Mutating a minibinder against a cyclophilin TM1367-like protein

The surface this binder covered was a patch of beta strands and neighbouring loops on a cyclophilin TM1367-like domain-containing protein from the TACK group. It mixed methionine, valine and tyrosine side chains with serines and a few charges. Every structure and binding effect described here was computed, not measured.

Target sequence: MKERVEGIESYIVTLRWEGADDTVQLELIRHLSPITIERFYRSLPIRSMVVSSGELIYISAPIETRSEKTRNSMRKGHVAYSISKKMLLIALSDIRLSEPINPMGKVISGMELIRGLRTGMNVELVRS

Starting binder, 68 residues: NQQQIKEDMAGLLAKFFHKSMKGELSREEAEEILRRFRELRARADPNDKTAQEMEREMNKAARNFFAQ

This is the structural model for those sequences.
């Protein structure tokens, strides 16, 4: 298993959708979940429809991965992968989750825009 | 608890969206997702705003799927 790409410690991913004035930038911190992050990044671009539960944003991203230093909580602005749901999660608030998740990183810009995402909106995740 | 119920509702809705968009959703699987979603909705707070929004979107997606 390749735990890191030589010389790369994080990836920057752009999340965007029609109607937003700007884009959202995510930083995926490779050492948090190296298998998950590498496979997720390789699968970009992803187009998906969002689901919002009010405290979490869910974006379908079916990749093959496994548990990596899992946690049962997220802080506001954190990004994680749900293996059971095959989804990228973005936390809108500090939250305790009912299932373990692979931590991936955090929102580094555009957090206010994410609160405007509503269930059913189409979004795109691309490499920056 | 109510948080778990909403997490599970969100997962089922997102699965429906994703499989429907990819043309990978059979009628049988669509009906099963709907049954599970409605069971969860019945246990959710009827006045919870996000549960109501998810229910509206699930109903819309289901109508579009079964009309084709």
């Amino acid at each position: 298993m390749k735990e890191r790409v030589e010389g790369i410690e994080s990836y920057i991913v752009t999340l965007r959708w029609e109607g937003a004035d700007d884009t959202v930038q995510l930083e995926l911190i490779r050492h948090l979940s190296p298998i998950t992050i590498e496979r997720f990044y390789r699968s970009l671009p992803i187009r998906s429809m969002v689901v919002s539960s009010g405290e979490l944003i869910y974006i379908s991203a079916p990749i093959e991965t496994r548990s990596e230093k899992t946690r049962n909580s997220m802080r506001k602005g954190h990004v994680a992968y749900s293996i059971s749901k095959k989804m990228l999660l973005i936390a809108l608030s500090d939250i305790r989750l009912s299932e373990p998740i692979n931590p991936m990183g955090k929102v580094i810009s555009g957090m206010e825009l994410i609160r405007g995402l509503r269930t059913g909106m189409n979004v795109e995740l691309v490499r920056s | 608890n109510q948080q778990q119920i909403k997490e599970d509702m969100a997962g089922l809705l997102a699965k429906f969206f994703h499989k429907s968009m990819k043309g990978e959703l059979s009628r049988e699987e669509a009906e099963e997702i709907l049954r599970r979603f409605r069971e969860l909705r019945a246990r959710a707070d009827p006045n919870d705003k996000t549960a109501q929004e998810m229910e509206r979107e699930m109903n819309k997606a289901a109508r579009n799927f079964f009309a084709q």

The binder's first helix made most of the contacts, running from target Ser98 across Tyr58 and Val51 to Met49. Its third helix touched target Ser53 and Thr119.

In trial 1, predicted affinity after H18N was essentially unchanged. His18, on the binder's first helix, had rested against target Ser60 and Pro62, while the smaller asparagine reached only Ser60. Binder Ala14 also lost touch with target Val51. Neither loss seemed costly, and the starting design was retained.

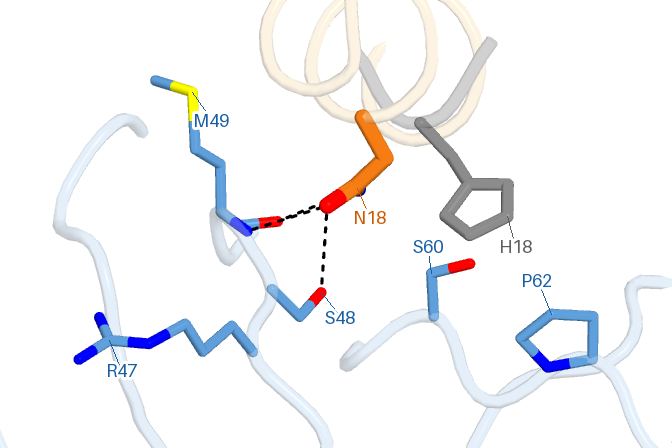
H18N, with the old side chain in gray, the new one in orange, and target residues including Ser48, Ser60 and Pro62 in blue. In every panel, a dashed line is a polar contact in that particular model; the discussion ignores those that don't recur across predictions.

Trial 2 combined Q4E, F17M and N64Q, and was flagged for a predicted affinity gain. Binder Glu4 stayed against target Ser98 without the glutamine's hydrogen bond. The flexible Met17 kept the phenylalanine's contacts with target Met49 and Gly120, but not Val51 or Thr119. Binder position 64 had no steady contact either way, while His18 gained a hydrogen bond to target Ser48. No single mutation could be credited, and all three were carried forward.

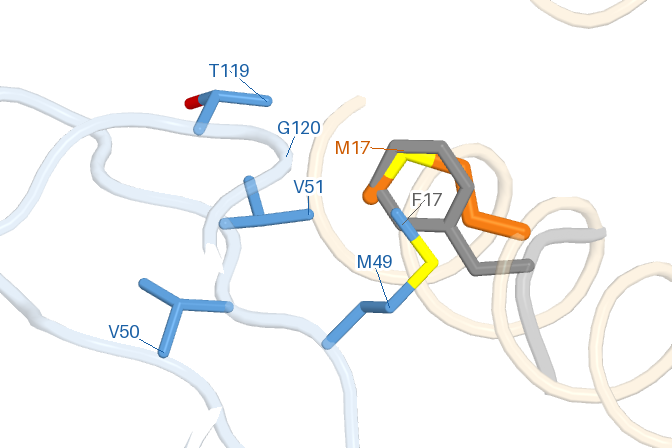
F17M beside target Met49, Val51, Thr119 and Gly120.

When M54L was introduced in trial 3, the modelled complex was tighter. Met54, on the binder's third helix, had made no lasting contact, and leucine only grazed target Val51 and Ser52. The branched side chain may have fitted the edge of the interface better, though such light contact explained little. Leu54 was kept.

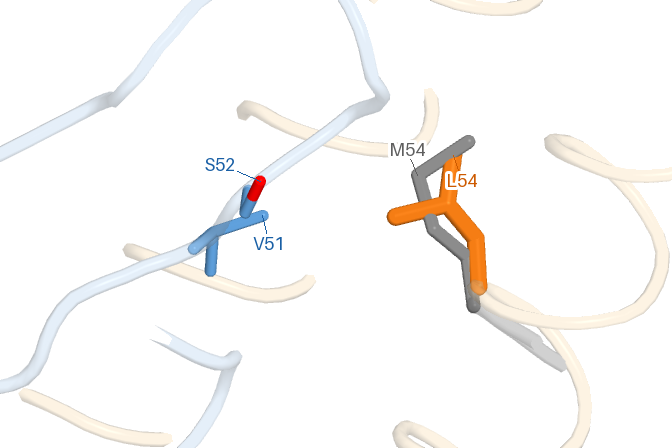
M54L beside target Val51 and Ser52.

Trial 4 tried H18N again, and computed affinity improved over the best design so far. Binder His18 had been leaning on target Ser60. This time Asn18 lay against target Met49 and hydrogen-bonded to its backbone and to Ser48. The short amide's bonds to the strand probably outweighed the contacts lost by binder Ala14 with target Val51 and by binder Met21 with target Ser48. A mutation that had been neutral in the starting sequence was now carried forward.

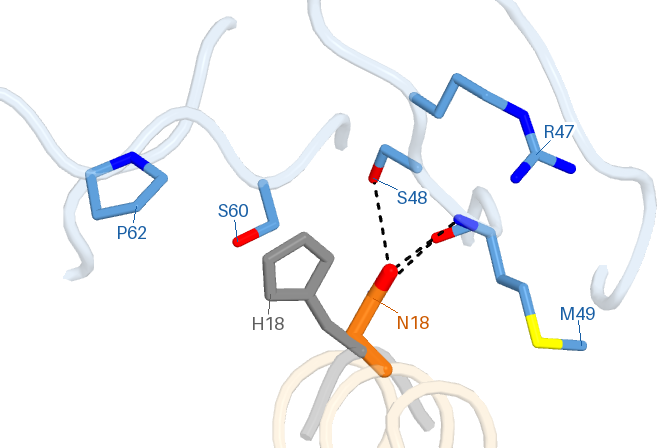
H18N beside target Ser48, Met49 and Ser60.

In trial 5, E7Q in the first helix had a neutral influence on predicted binding. Like glutamate, binder Gln7 touched target Leu97 and hydrogen-bonded to the side chain and backbone of Ser98. It also reached target Leu56 and the Arg96 backbone, and removed a like charge near Glu99. Binder Gln3 and Asp8 gained hydrogen bonds, while Met17 lost target Gly120. These changes brought no net benefit, and Glu7 stayed.

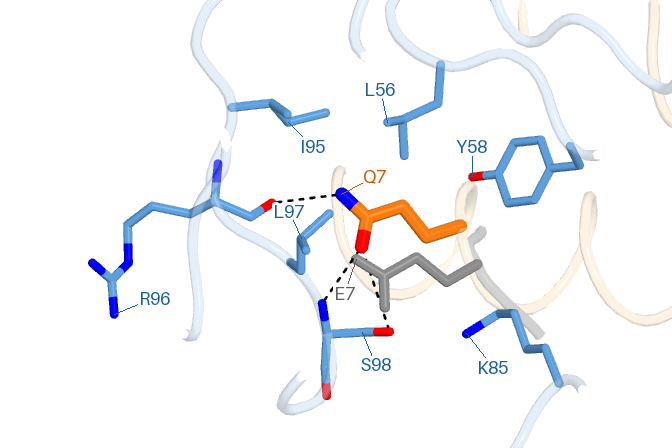
E7Q among target Leu56, Arg96, Leu97 and Ser98.

In the model for trial 6, E4Q, N18H and Q64E appeared to leave the binder worse at binding. Binder position 4 still touched target Ser98, and position 64 still had no steady partner. His18 hydrogen-bonded to target Ser48 and touched Ser60, but gave up both the packing and the backbone bond with Met49. That was the likeliest cause, though it was not isolated, and the set was dropped.

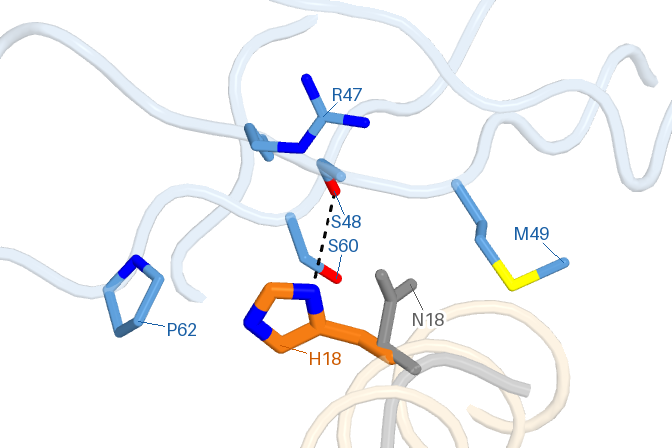
N18H beside target Ser48, Met49 and Ser60.

Predicted affinity after N1S, M17L and L34M in trial 7 was about the same. Binder positions 1, in a loop, and 34, in the second helix, made no steady contact before or after. Met17 had by now been touching target Met49, Thr119 and Gly120, and leucine kept only Met49. Binder Leu13 picked up target Thr119, perhaps compensating. None of these mutations was kept.

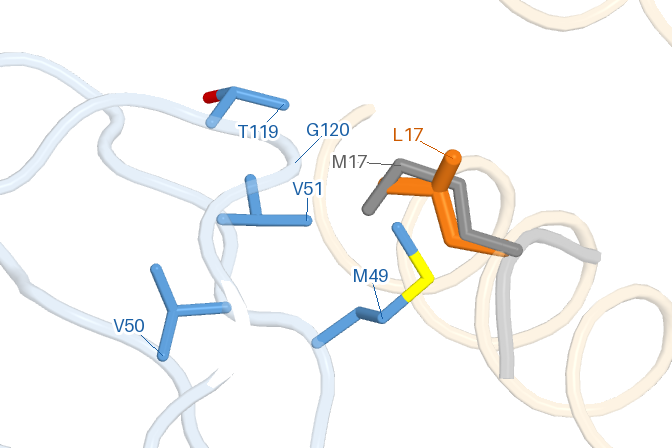
M17L beside target Met49, Thr119 and Gly120.

Trial 8, with D8P, N18A and E57R, was flagged for a large predicted affinity loss. The binder sat in a different pose. Its Pro8 lost the aspartate's salt bridge to target Lys85, and Ala18 merely brushed target Ser53 and Tyr58. Binder position 57 left target Thr119 and, as arginine, took over Asn18's hydrogen bonds to target Ser48 and Met49. Proline may also have disturbed the first helix, but the causes could not be separated. The set was discarded.

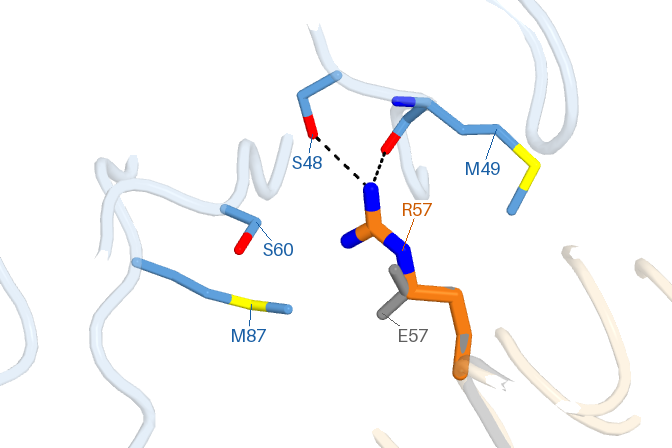
E57R near target Ser48, Met49, Ser60 and Met87, with the old binder laid onto the new pose.

When E57T was introduced in trial 9, the modelled complex was weaker. On the binder's third helix, threonine touched target Thr119 as glutamate had, and binder Thr50 gained a hydrogen bond to the backbone of target Ser53. The contacts did not explain the decline, although threonine's lower helix propensity might have contributed. Glu57 stayed.

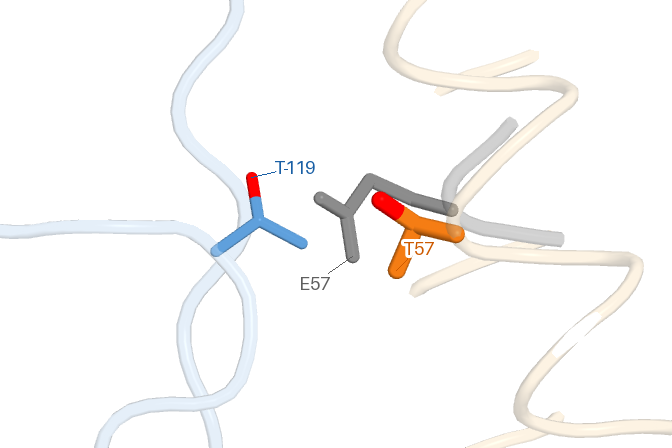
E57T beside target Thr119.

For D8E in trial 10, computed affinity showed no real departure from the best design so far. Either acid at binder position 8 formed a salt bridge with target Lys85 while sitting near the negative charge of target Glu99. The extra methylene seemed to matter little, and Asp8 remained.

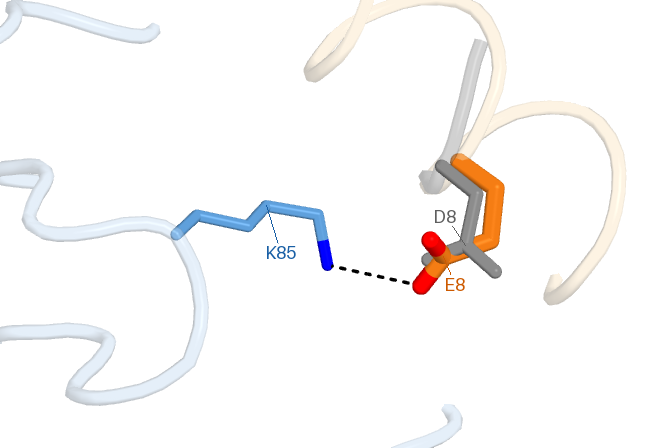
D8E beside target Lys85.

In trial 11, Q64S in the third helix had a neutral influence on predicted binding. Neither glutamine nor serine held any steady contact with the target, which fitted the result of this polar swap. The binder kept Gln64.

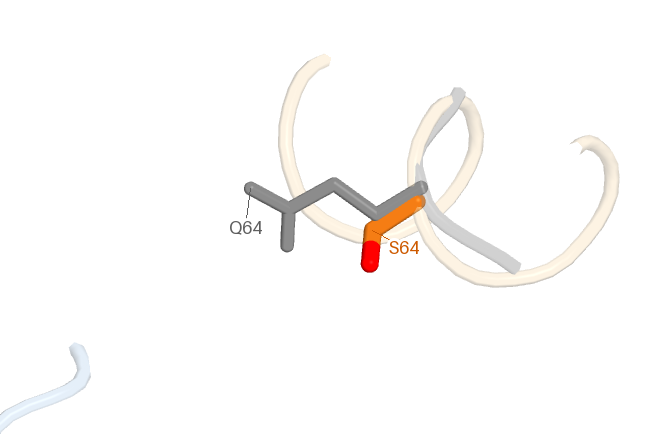
Q64S, with no target residue close enough to be drawn.

In the model for trial 12, A10F appeared to leave the binder far worse at binding. Binder Ala10 had sat against target Tyr58, and the ring reached Val51 and Ser53 as well. Although binder Ala14 and Met21 also gained contacts, Asp8 lost its salt bridge to target Lys85, Met17 lost target Gly120, and Thr50 lost target Ser53. The bulk probably kept the helices from seating as before. Ala10 was retained.

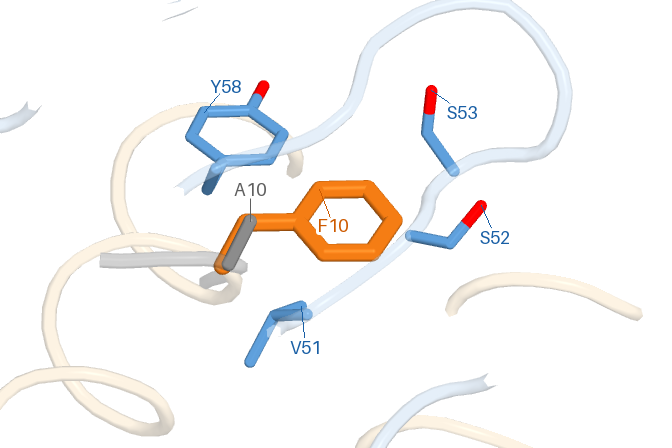
A10F beside target Val51, Ser53 and Tyr58.

Predicted affinity after L13K in trial 13 was sharply reduced. Leu13, in the binder's first helix, had covered target Val51. With lysine the binder could not be placed reliably, so there were no new contacts to read. Burying a charge against a hydrophobic side chain was a plausible cause, and Leu13 stayed.

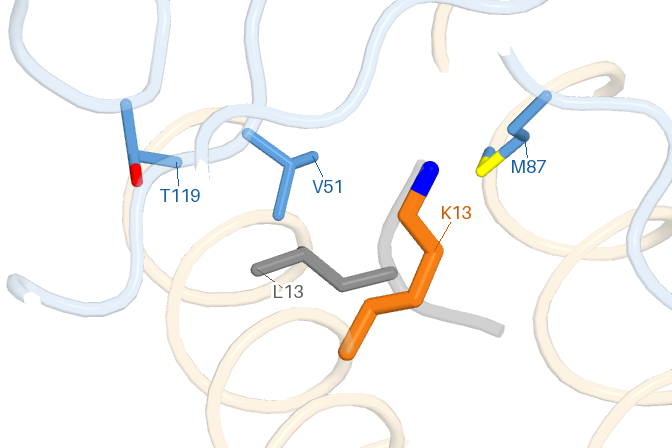
L13K near target Val51, Met87 and Thr119.

Trial 14 combined M17L, N18H and E57F, and was flagged for a large predicted loss of affinity. Binder Leu17 kept target Met49 but lost Thr119 and Gly120. His18 again bonded to target Ser48 without holding Met49, and binder Phe57 touched target Thr119 as glutamate had. Binder Ala14 and Met21 gained contacts. Since M17L had been tolerated in trial 7, suspicion fell more on the other mutations or on the combination. All were dropped.

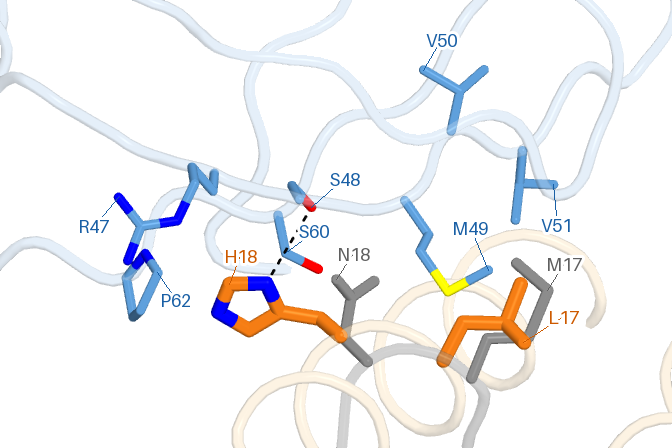
N18H and M17L beside target Ser48, Met49, Val51 and Ser60.

When M17P, T50E and L54V were introduced in trial 15, the complex was predicted to be far weaker. Binder Met17 had lain against target Met49, Thr119 and Gly120, binder Thr50 against target Ser53, and binder Leu54 lightly against target Val51 and Ser53. No trustworthy arrangement emerged for the variant. A proline within the main binding helix was an obvious suspect, though not an isolated one. The set was rejected.

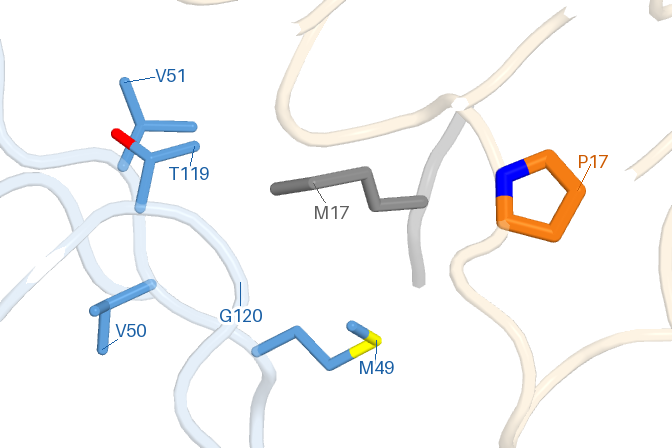
M17P near target Met49, Thr119 and Gly120, with the variant laid onto the earlier design's pose.

For N18L in trial 16, computed affinity declined steeply from the best design so far. Leucine is close to asparagine in size, but its side chain cannot hydrogen-bond. It touched only target Ser60, losing the bonds to Ser48 and the Met49 backbone. Binder Met17 also lost target Gly120, while Thr50 gained a bond to the backbone of target Ser53. This suggested that polarity mattered more than size here, and Asn18 stayed.

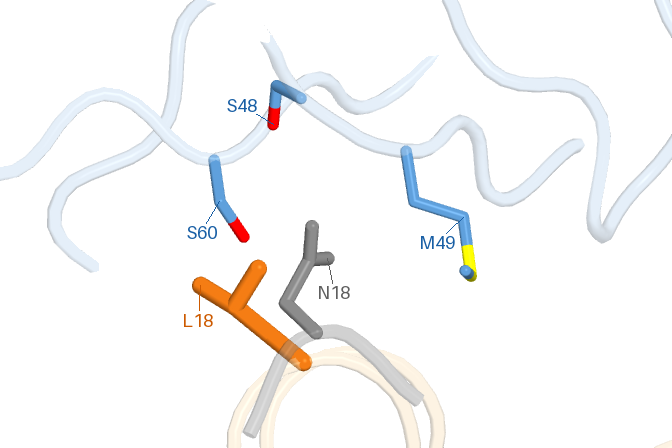
N18L beside target Ser48, Met49 and Ser60.

In trial 17, E7N in the first helix strongly disfavored predicted binding. Binder Glu7 had held the target loop at Leu97 and Ser98. The shorter asparagine instead hydrogen-bonded to target Ser53 and Tyr58 and touched Leu56, and the pose shifted. Despite new contacts elsewhere, binder Glu4, Asp8 and Met17 lost target Ser98, Lys85 and Thr119, respectively. Glu7 apparently helped keep the helix in register, and was retained.

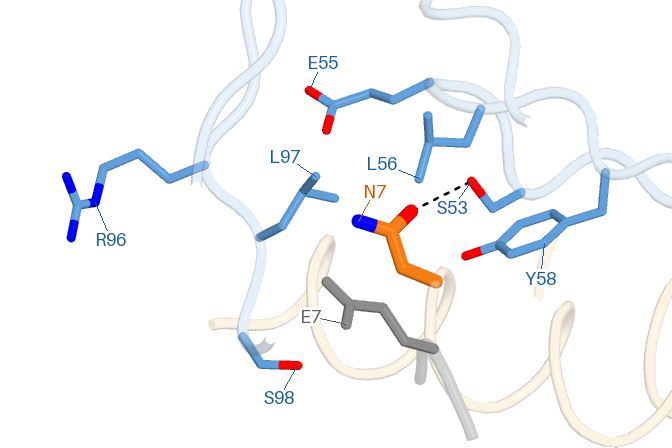
E7N among target Ser53, Leu56, Tyr58 and Ser98.

In the model for trial 18, E7S appeared to leave the binder worse at binding. Binder Ser7 hydrogen-bonded to target Lys85 but made none of glutamate's contacts with target Leu97 and Ser98. It was probably too short to reach that loop, and was not kept.

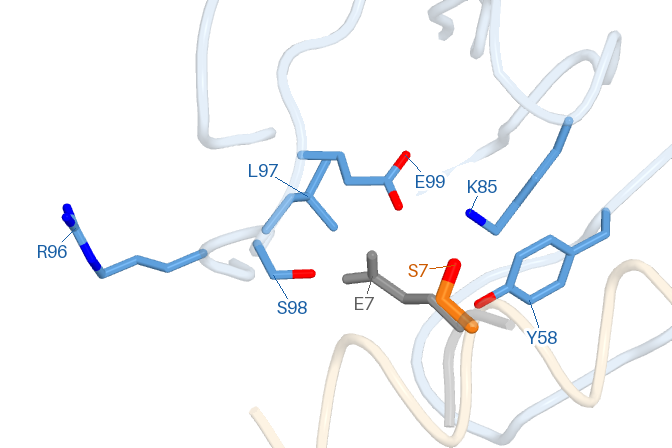
E7S among target Lys85, Leu97, Ser98 and Glu99.

The best design overall came from trial 4 and carried Q4E, F17M, H18N, M54L and N64Q. It was predicted to bind far better than the start, with a confidently modelled interface.

Final sequence: NQQEIKEDMAGLLAKFMNKSMKGELSREEAEEILRRFRELRARADPNDKTAQELEREMNKAARQFFAQ

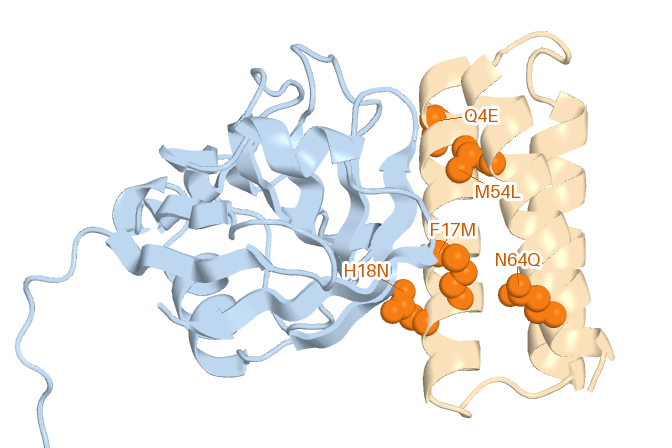
The final complex, with the target in pale blue, the binder in pale orange, and side chains that differ from the start as orange spheres.

Taken together, the predictions favored a first helix with polar anchors on either side of a hydrophobic middle. At binder position 7 they favored a long polar side chain, glutamate or glutamine, that could reach target Ser98. Beside it, either acid at position 8 paired with target Lys85. At binder position 18 they favored asparagine bonded to target Ser48 and the Met49 backbone, although its advantage over histidine appeared only after other mutations.

Between those anchors, the predictions favored a small residue at binder position 10 against target Tyr58 and leucine at 13 over target Val51. Methionine at 17 covered target Met49, with leucine apparently tolerated. On the binder's third helix they preferred leucine to methionine at 54 and glutamate to threonine at 57, while 64 accepted glutamine or serine. The things to avoid were bulk at 10, a charge like lysine's at 13, short side chains at 7, a hydrophobic residue at 18 and, probably, proline within the first helix.